The target is a CMP/dCMP-type deaminase domain-containing protein from unclassified Deltaproteobacteria.

Target sequence: MKNTTEGFMKIAIAEARKGLNKGNRPFGSVIVRDGKVVARAHSTAFSGHDVTAHAELSAIKKCFRTAKTRDLKGCAIYATGEPCLMCSASIAWANLSELFIAADHTDVPASMQPARKRPGKVTYKEIFREFGSKIKVTKGVLREEVIKLYQEFVKKQA

Starting minibinder: SIKKLVIYLIDLISEYGEDFKTEEEIETFYKYWDYAMEVVSELDDDDDDDDDEINEAYNLLFDFADAYEKGTKKEFYEKLLAQ

The structures and binding effects described here, however plausible, are computed predictions rather than measurements.

## Mutant 1: S41F+F62W

Binder Ser41, in helix 2, only grazes target Ala14 and Lys18, while Phe62, in helix 3, rests against target Thr4, Gly7, Phe8 and Ile11. The S41F+F62W change is predicted to hurt binding badly, so the starting design stays.

No reliable bound arrangement emerges. Both substitutions add bulk, which suggests crowding, but either could be responsible.

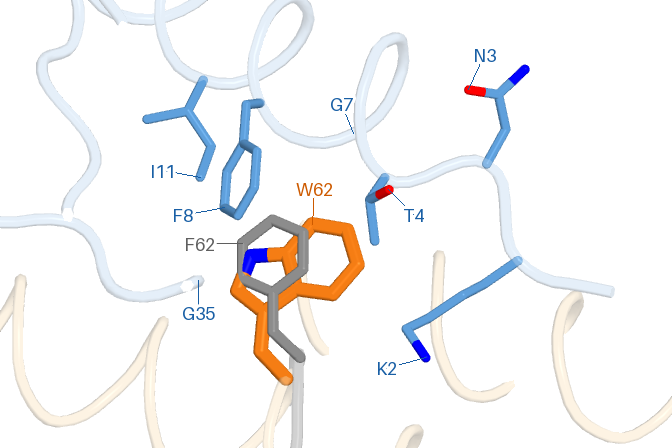
F62W, with the old side chain gray, the new one orange, and target residues including Thr4, Gly7, Phe8 and Ile11 blue. Only one of the repeated predictions is pictured each time, with dashes for its possible hydrogen bonds; the text goes by what most predictions agree on, which may be fewer bonds.

## Mutant 2: N55I

Binder Asn55, in helix 3, touches target Val37 and hydrogen-bonds to target Arg40. With N55I, the modelled association seems to improve, and the substitution is carried forward.

Ile55 keeps only the Val37 contact, and its branched, nonpolar shape may fit that valine better. Elsewhere, binder Trp33 picks up target Thr4, while binder Asp46 and Asp51 lose their salt bridges to target Lys22 and Lys62, and binder Tyr58 leaves Arg40.

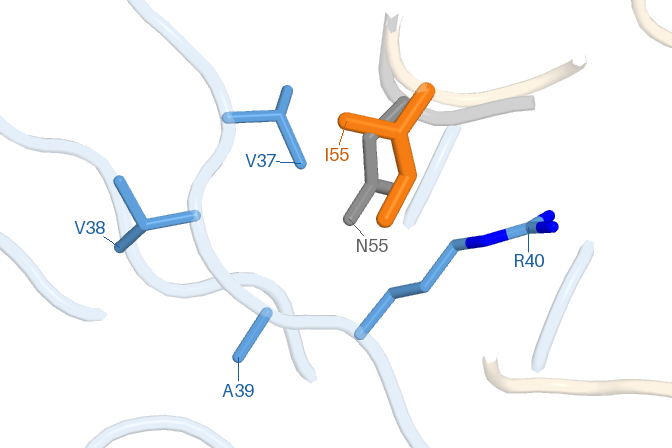
N55I beside target Val37, Val38, Ala39 and Arg40.

## Mutant 3: D63E+E69F

In binder helix 3, Asp63 forms a salt bridge with target Lys36, and Glu69 lies against target Met1. The binder bearing D63E+E69F is expected to stick less well than the best design so far.

Glu63 keeps the salt bridge and adds packing against Lys36, but Phe69 finds no stable partner. Losing Met1 may be the cost, though the two effects aren't separated.

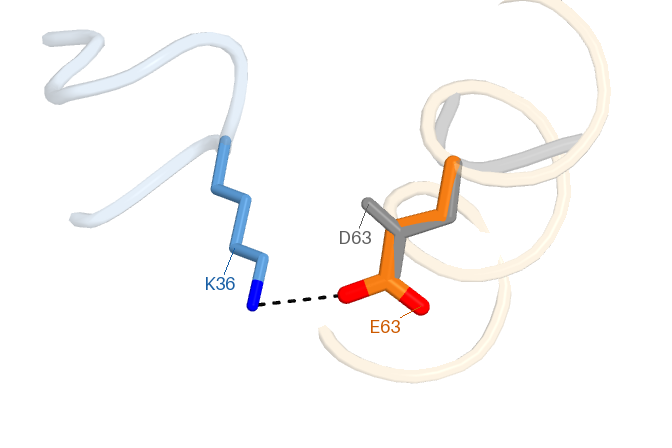
D63E beside target Lys36.

## Mutant 4: F62I

Binder Phe62 spans target Thr4, Gly7, Phe8 and Ile11. With F62I, predicted binding comes out weaker than for the best design so far.

Ile62 retains the other contacts but misses Thr4, as does binder Trp33. Glycine leaves a shallow hollow on a helix surface, and a flat ring probably covers the one at Gly7 better than a shorter, branched side chain.

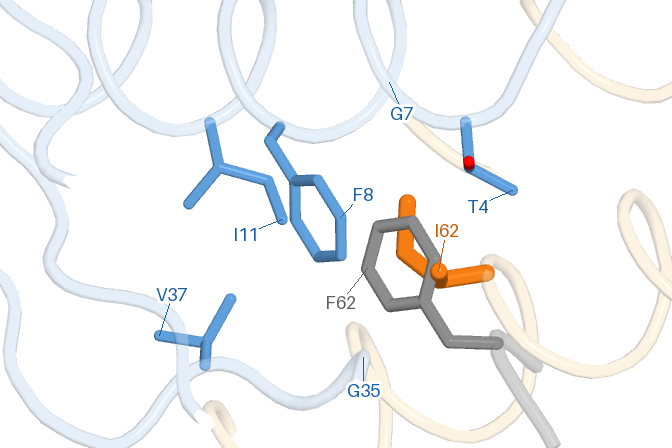
F62I with target Thr4, Gly7, Phe8 and Ile11.

## Mutant 5: I55L+E69I

Binder Ile55 contacts target Val37, and binder Glu69 contacts target Met1. For I55L+E69I, computed affinity is far lower than for the best design so far.

Leu55 reaches both Val37 and target Arg40, while Ile69 lets go of Met1. These modest differences don't explain so large a drop, and neither substitution can be singled out.

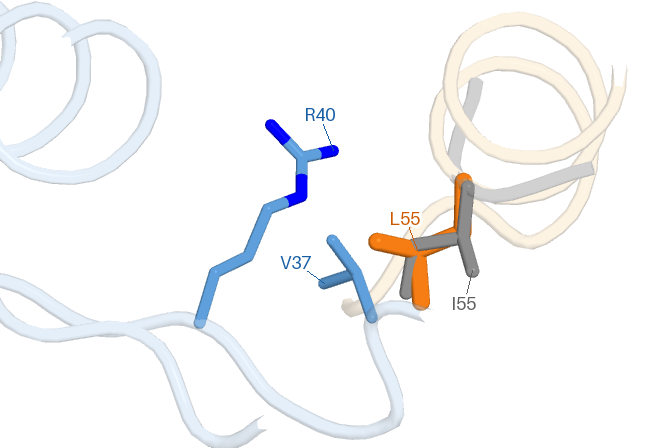
I55L near target Val37 and Arg40.

## Mutant 6: D46A

Asp46, in a binder loop, currently hydrogen-bonds through its backbone to target Lys22. For the D46A mutant, binding is predicted to persist about unchanged, and Asp46 is retained.

Ala46 makes the same bond. A backbone interaction needs no particular side chain, which likely explains the tolerance.

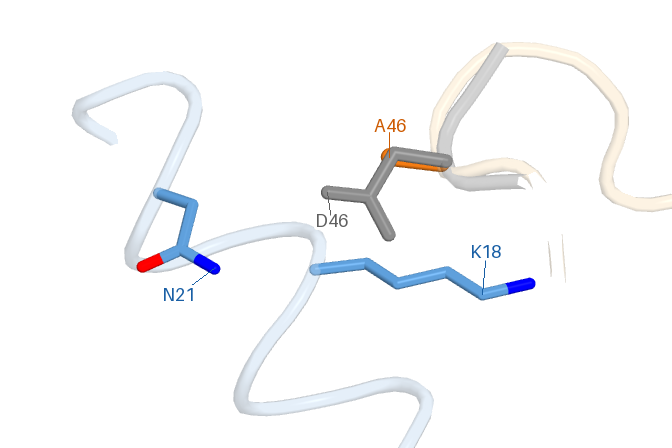
D46A near target Lys18 and Asn21.

## Mutant 7: Y30D

Binder Tyr30, in helix 2, leans on target Asn3. The Y30D change severely hurts predicted binding.

Asp30 instead touches target Lys2 and hydrogen-bonds to its backbone. Binder Trp33 also moves onto Lys2, leaving target Thr4 and Gly7, and binder Tyr68 meets target Met1. The ring at position 30 may help keep its neighbours seated on the target helix.

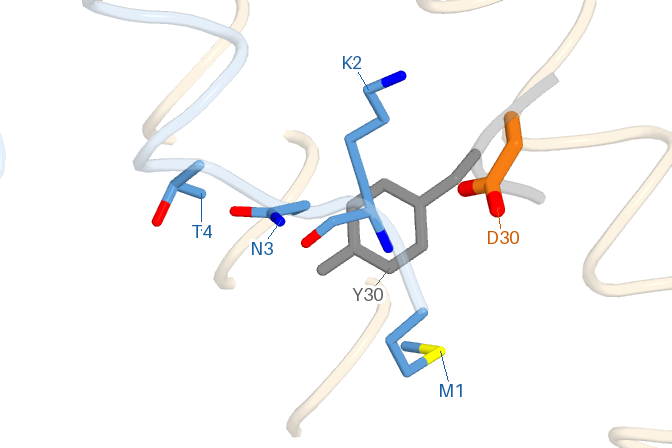
Y30D with target Met1, Lys2, Asn3 and Thr4.

## Mutant 8: N59W

Binder Asn59, in helix 3, sits against the target strand at Lys36 and Val37 and hydrogen-bonds to the Val37 backbone. With N59W, the modelled association seems to deteriorate sharply.

The mutant cannot be placed on the target with confidence. A small amide suits a close approach to a strand's backbone, and tryptophan probably both disrupts that bond and overfills the space.

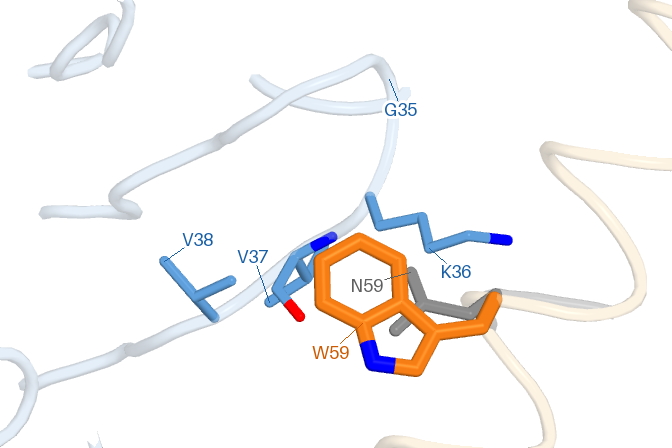
N59W laid onto the earlier design's pose, beside target Gly35, Lys36, Val37 and Val38.

## Mutant 9: Y30Q+D50Y

Binder Tyr30 contacts target Asn3, while Asp50, in a binder loop, just brushes target Lys62. The binder bearing Y30Q+D50Y is predicted to stick far worse than the best design so far.

Gln30 only skims target Met1 and Asn3, and Tyr50 holds nothing steadily. Binder Phe29 and Glu69 gain interactions with Met1, but binder Trp33 loses target Thr4. The resemblance to Y30D points toward the missing ring, although D50Y may contribute.

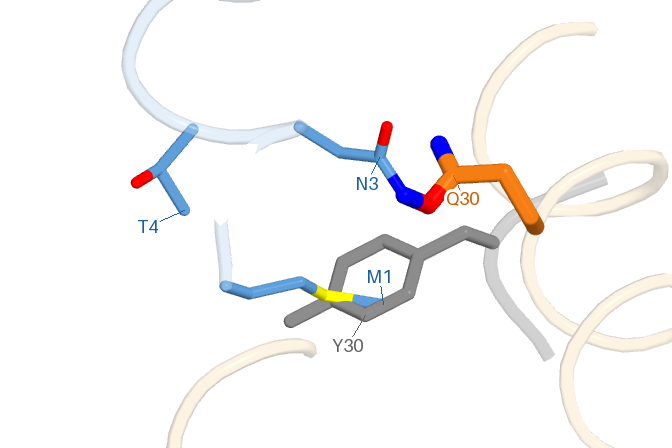
Y30Q near target Met1, Asn3 and Thr4.

## Mutant 10: F62N

Binder Phe62 covers the largely nonpolar patch of target Thr4, Gly7, Phe8 and Ile11. With F62N, computed binding comes out much weaker than for the best design so far.

Asn62 reaches only Gly7 and Phe8. Binder Trp33 trades Thr4 for target Lys10, and binder Glu69 hydrogen-bonds to target Asn3. Since isoleucine costs less here, both size and hydrophobicity appear to matter.

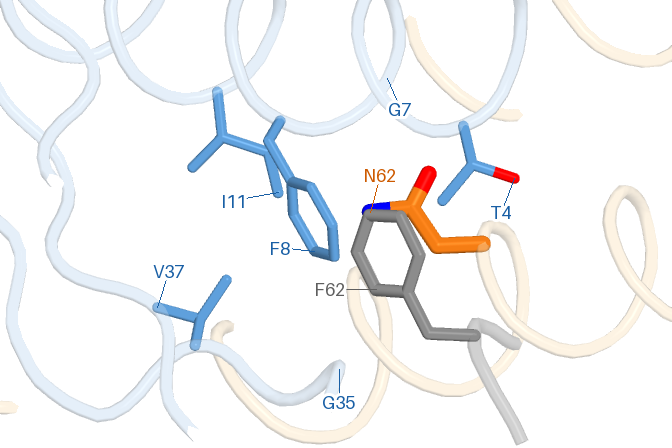
F62N with target Thr4, Gly7, Phe8 and Ile11.

## Mutant 11: Y30F+D51E

Binder Tyr30 rests on target Asn3, and binder Asp51, in helix 3, now scarcely reaches target Arg40. Predicted affinity for Y30F+D51E is higher than for the best design so far, so both substitutions join N55I.

Phe30 keeps the Asn3 contact, suggesting that the hydroxyl is dispensable. Glu51 lies along Arg40 and forms a salt bridge with it, plausibly thanks to its extra methylene. Binder Asp46 also regains its salt bridge to target Lys22. Neither substitution can take the credit alone.

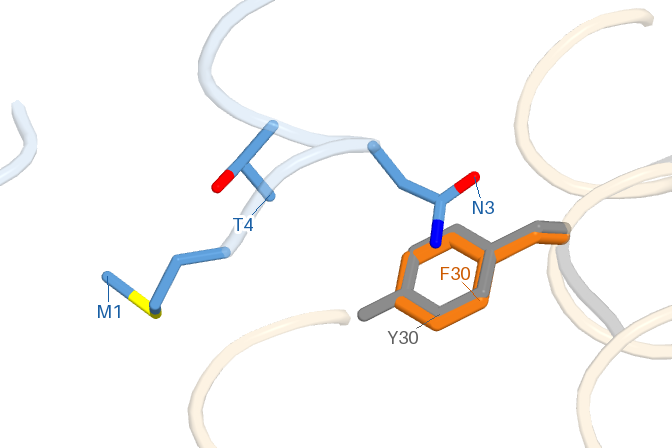
Y30F near target Met1, Asn3 and Thr4.

## Mutant 12: A57S+E69Y

In binder helix 3, Ala57 has no lasting target contact, and Glu69 touches target Met1. For the A57S+E69Y mutant, binding is expected to deteriorate.

Ser57 still has no partner, and Tyr69 exchanges Met1 for glancing contacts with target Lys2, Asn3 and Thr4. Binder Glu27 and Phe30 newly engage Lys2, the former through a salt bridge. The cause could be the lost Met1 contact or serine's weaker preference for helices.

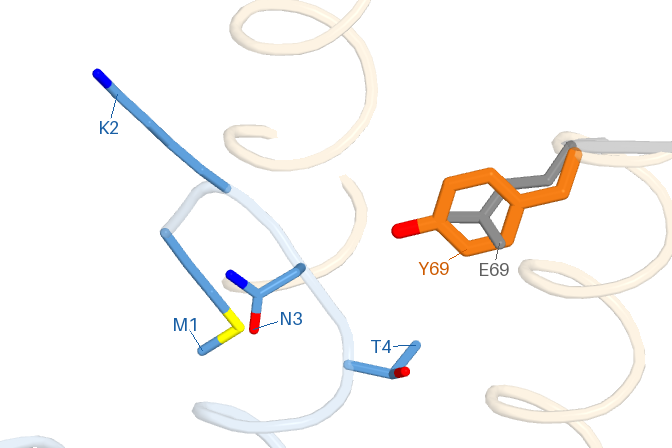
E69Y with target Met1, Lys2, Asn3 and Thr4.

## Mutant 13: Y58E+E69Y

Binder Tyr58, in helix 3, sits against target Ile11, and binder Glu69 against target Met1. The Y58E+E69Y change greatly hurts modelled binding.

Glu58 keeps Ile11 and forms a salt bridge with target Arg40, while Tyr69 has no steady partner. The binder shifts: its backbone at Ser41 and Leu43 gains hydrogen bonds around target Lys18 and Arg40, while its Phe30, Trp33 and Met37 lose target Asn3, Thr4 and Gly7, respectively. The new polar contacts apparently fail to repay the lost packing.

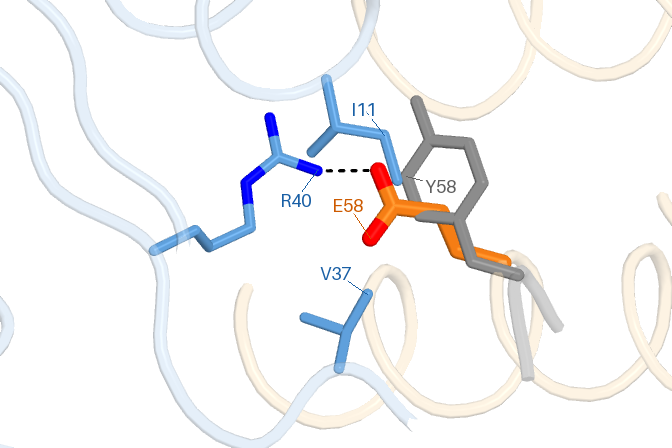
Y58E near target Ile11, Val37 and Arg40.

## Mutant 14: Y58E

Here only binder Tyr58, the neighbour of target Ile11, changes. With Y58E, the predicted association seems to deteriorate steeply relative to the best design so far, so this substitution is damaging even without E69Y.

Glu58 again touches Ile11 and pairs with target Arg40, and binder Trp33 and Met37 again lose target Thr4 and Gly7. A carboxylate is probably a poor cover for Ile11, and its attraction to Arg40 may pull the interface out of register.

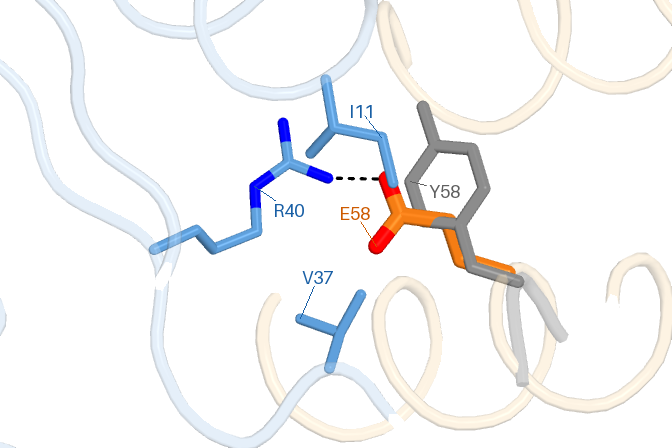
Y58E with target Ile11, Val37 and Arg40.

## Mutant 15: I10Y+K21P

Neither binder Ile10, in helix 1, nor binder Lys21, in a loop, contacts the target consistently. With I10Y+K21P, predicted binding comes out weaker than for the best design so far.

The new residues make no steady contact either, so the interface offers no explanation. A bulky ring or a restrictive proline might disturb the binder's own fold.

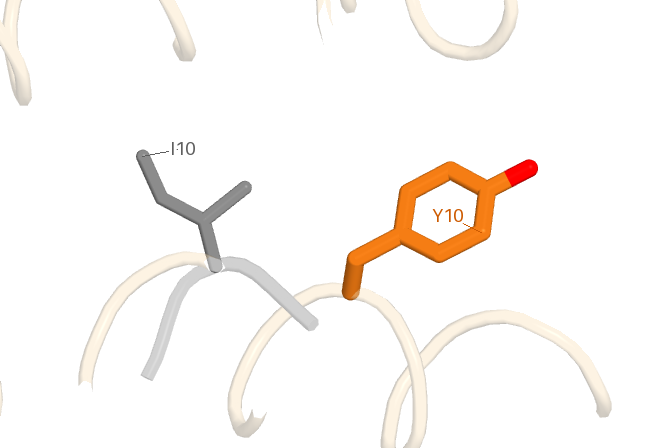
I10Y, with the old binder laid onto the new pose and no target residue close enough to draw.

## What the predictions favor

The best design overall carries Y30F+D51E+N55I and is predicted to bind far better than the start, with a confidently modelled interface.

Final sequence: SIKKLVIYLIDLISEYGEDFKTEEEIETFFKYWDYAMEVVSELDDDDDDDEDEIIEAYNLLFDFADAYEKGTKKEFYEKLLAQ

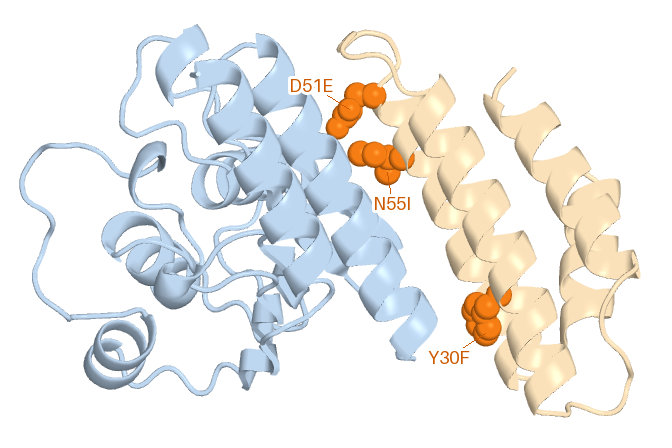
The final complex, with the target pale blue, the binder pale orange, and the Y30F, D51E and N55I side chains as orange spheres.

Along the target helix from Asn3 to Ile11, the predictions favor an aromatic, nonpolar binder face: Phe30, Trp33, Met37, Tyr58 and Phe62. Rings appear to matter at 30, 58 and 62, while the case for Trp33 and Met37 rests on contacts alone.

Against the target strand, they favor isoleucine at binder position 55, a small hydrogen-bonding amide at 59, and an acid at 63 facing target Lys36. Binder Asp44, Asp46 and Glu51 complement the basic patch of target Lys18, Lys22 and Arg40, although alanine is tolerated at 46 in an earlier design. Glu69 is worth keeping on the binder beside target Met1, with the caveat that its replacements all come paired with other substitutions.

The predictions argue against small or polar replacements for the interface rings, against bulk at binder position 59, and against gaining a salt bridge at the expense of packing around target Thr4, Gly7 and Ile11.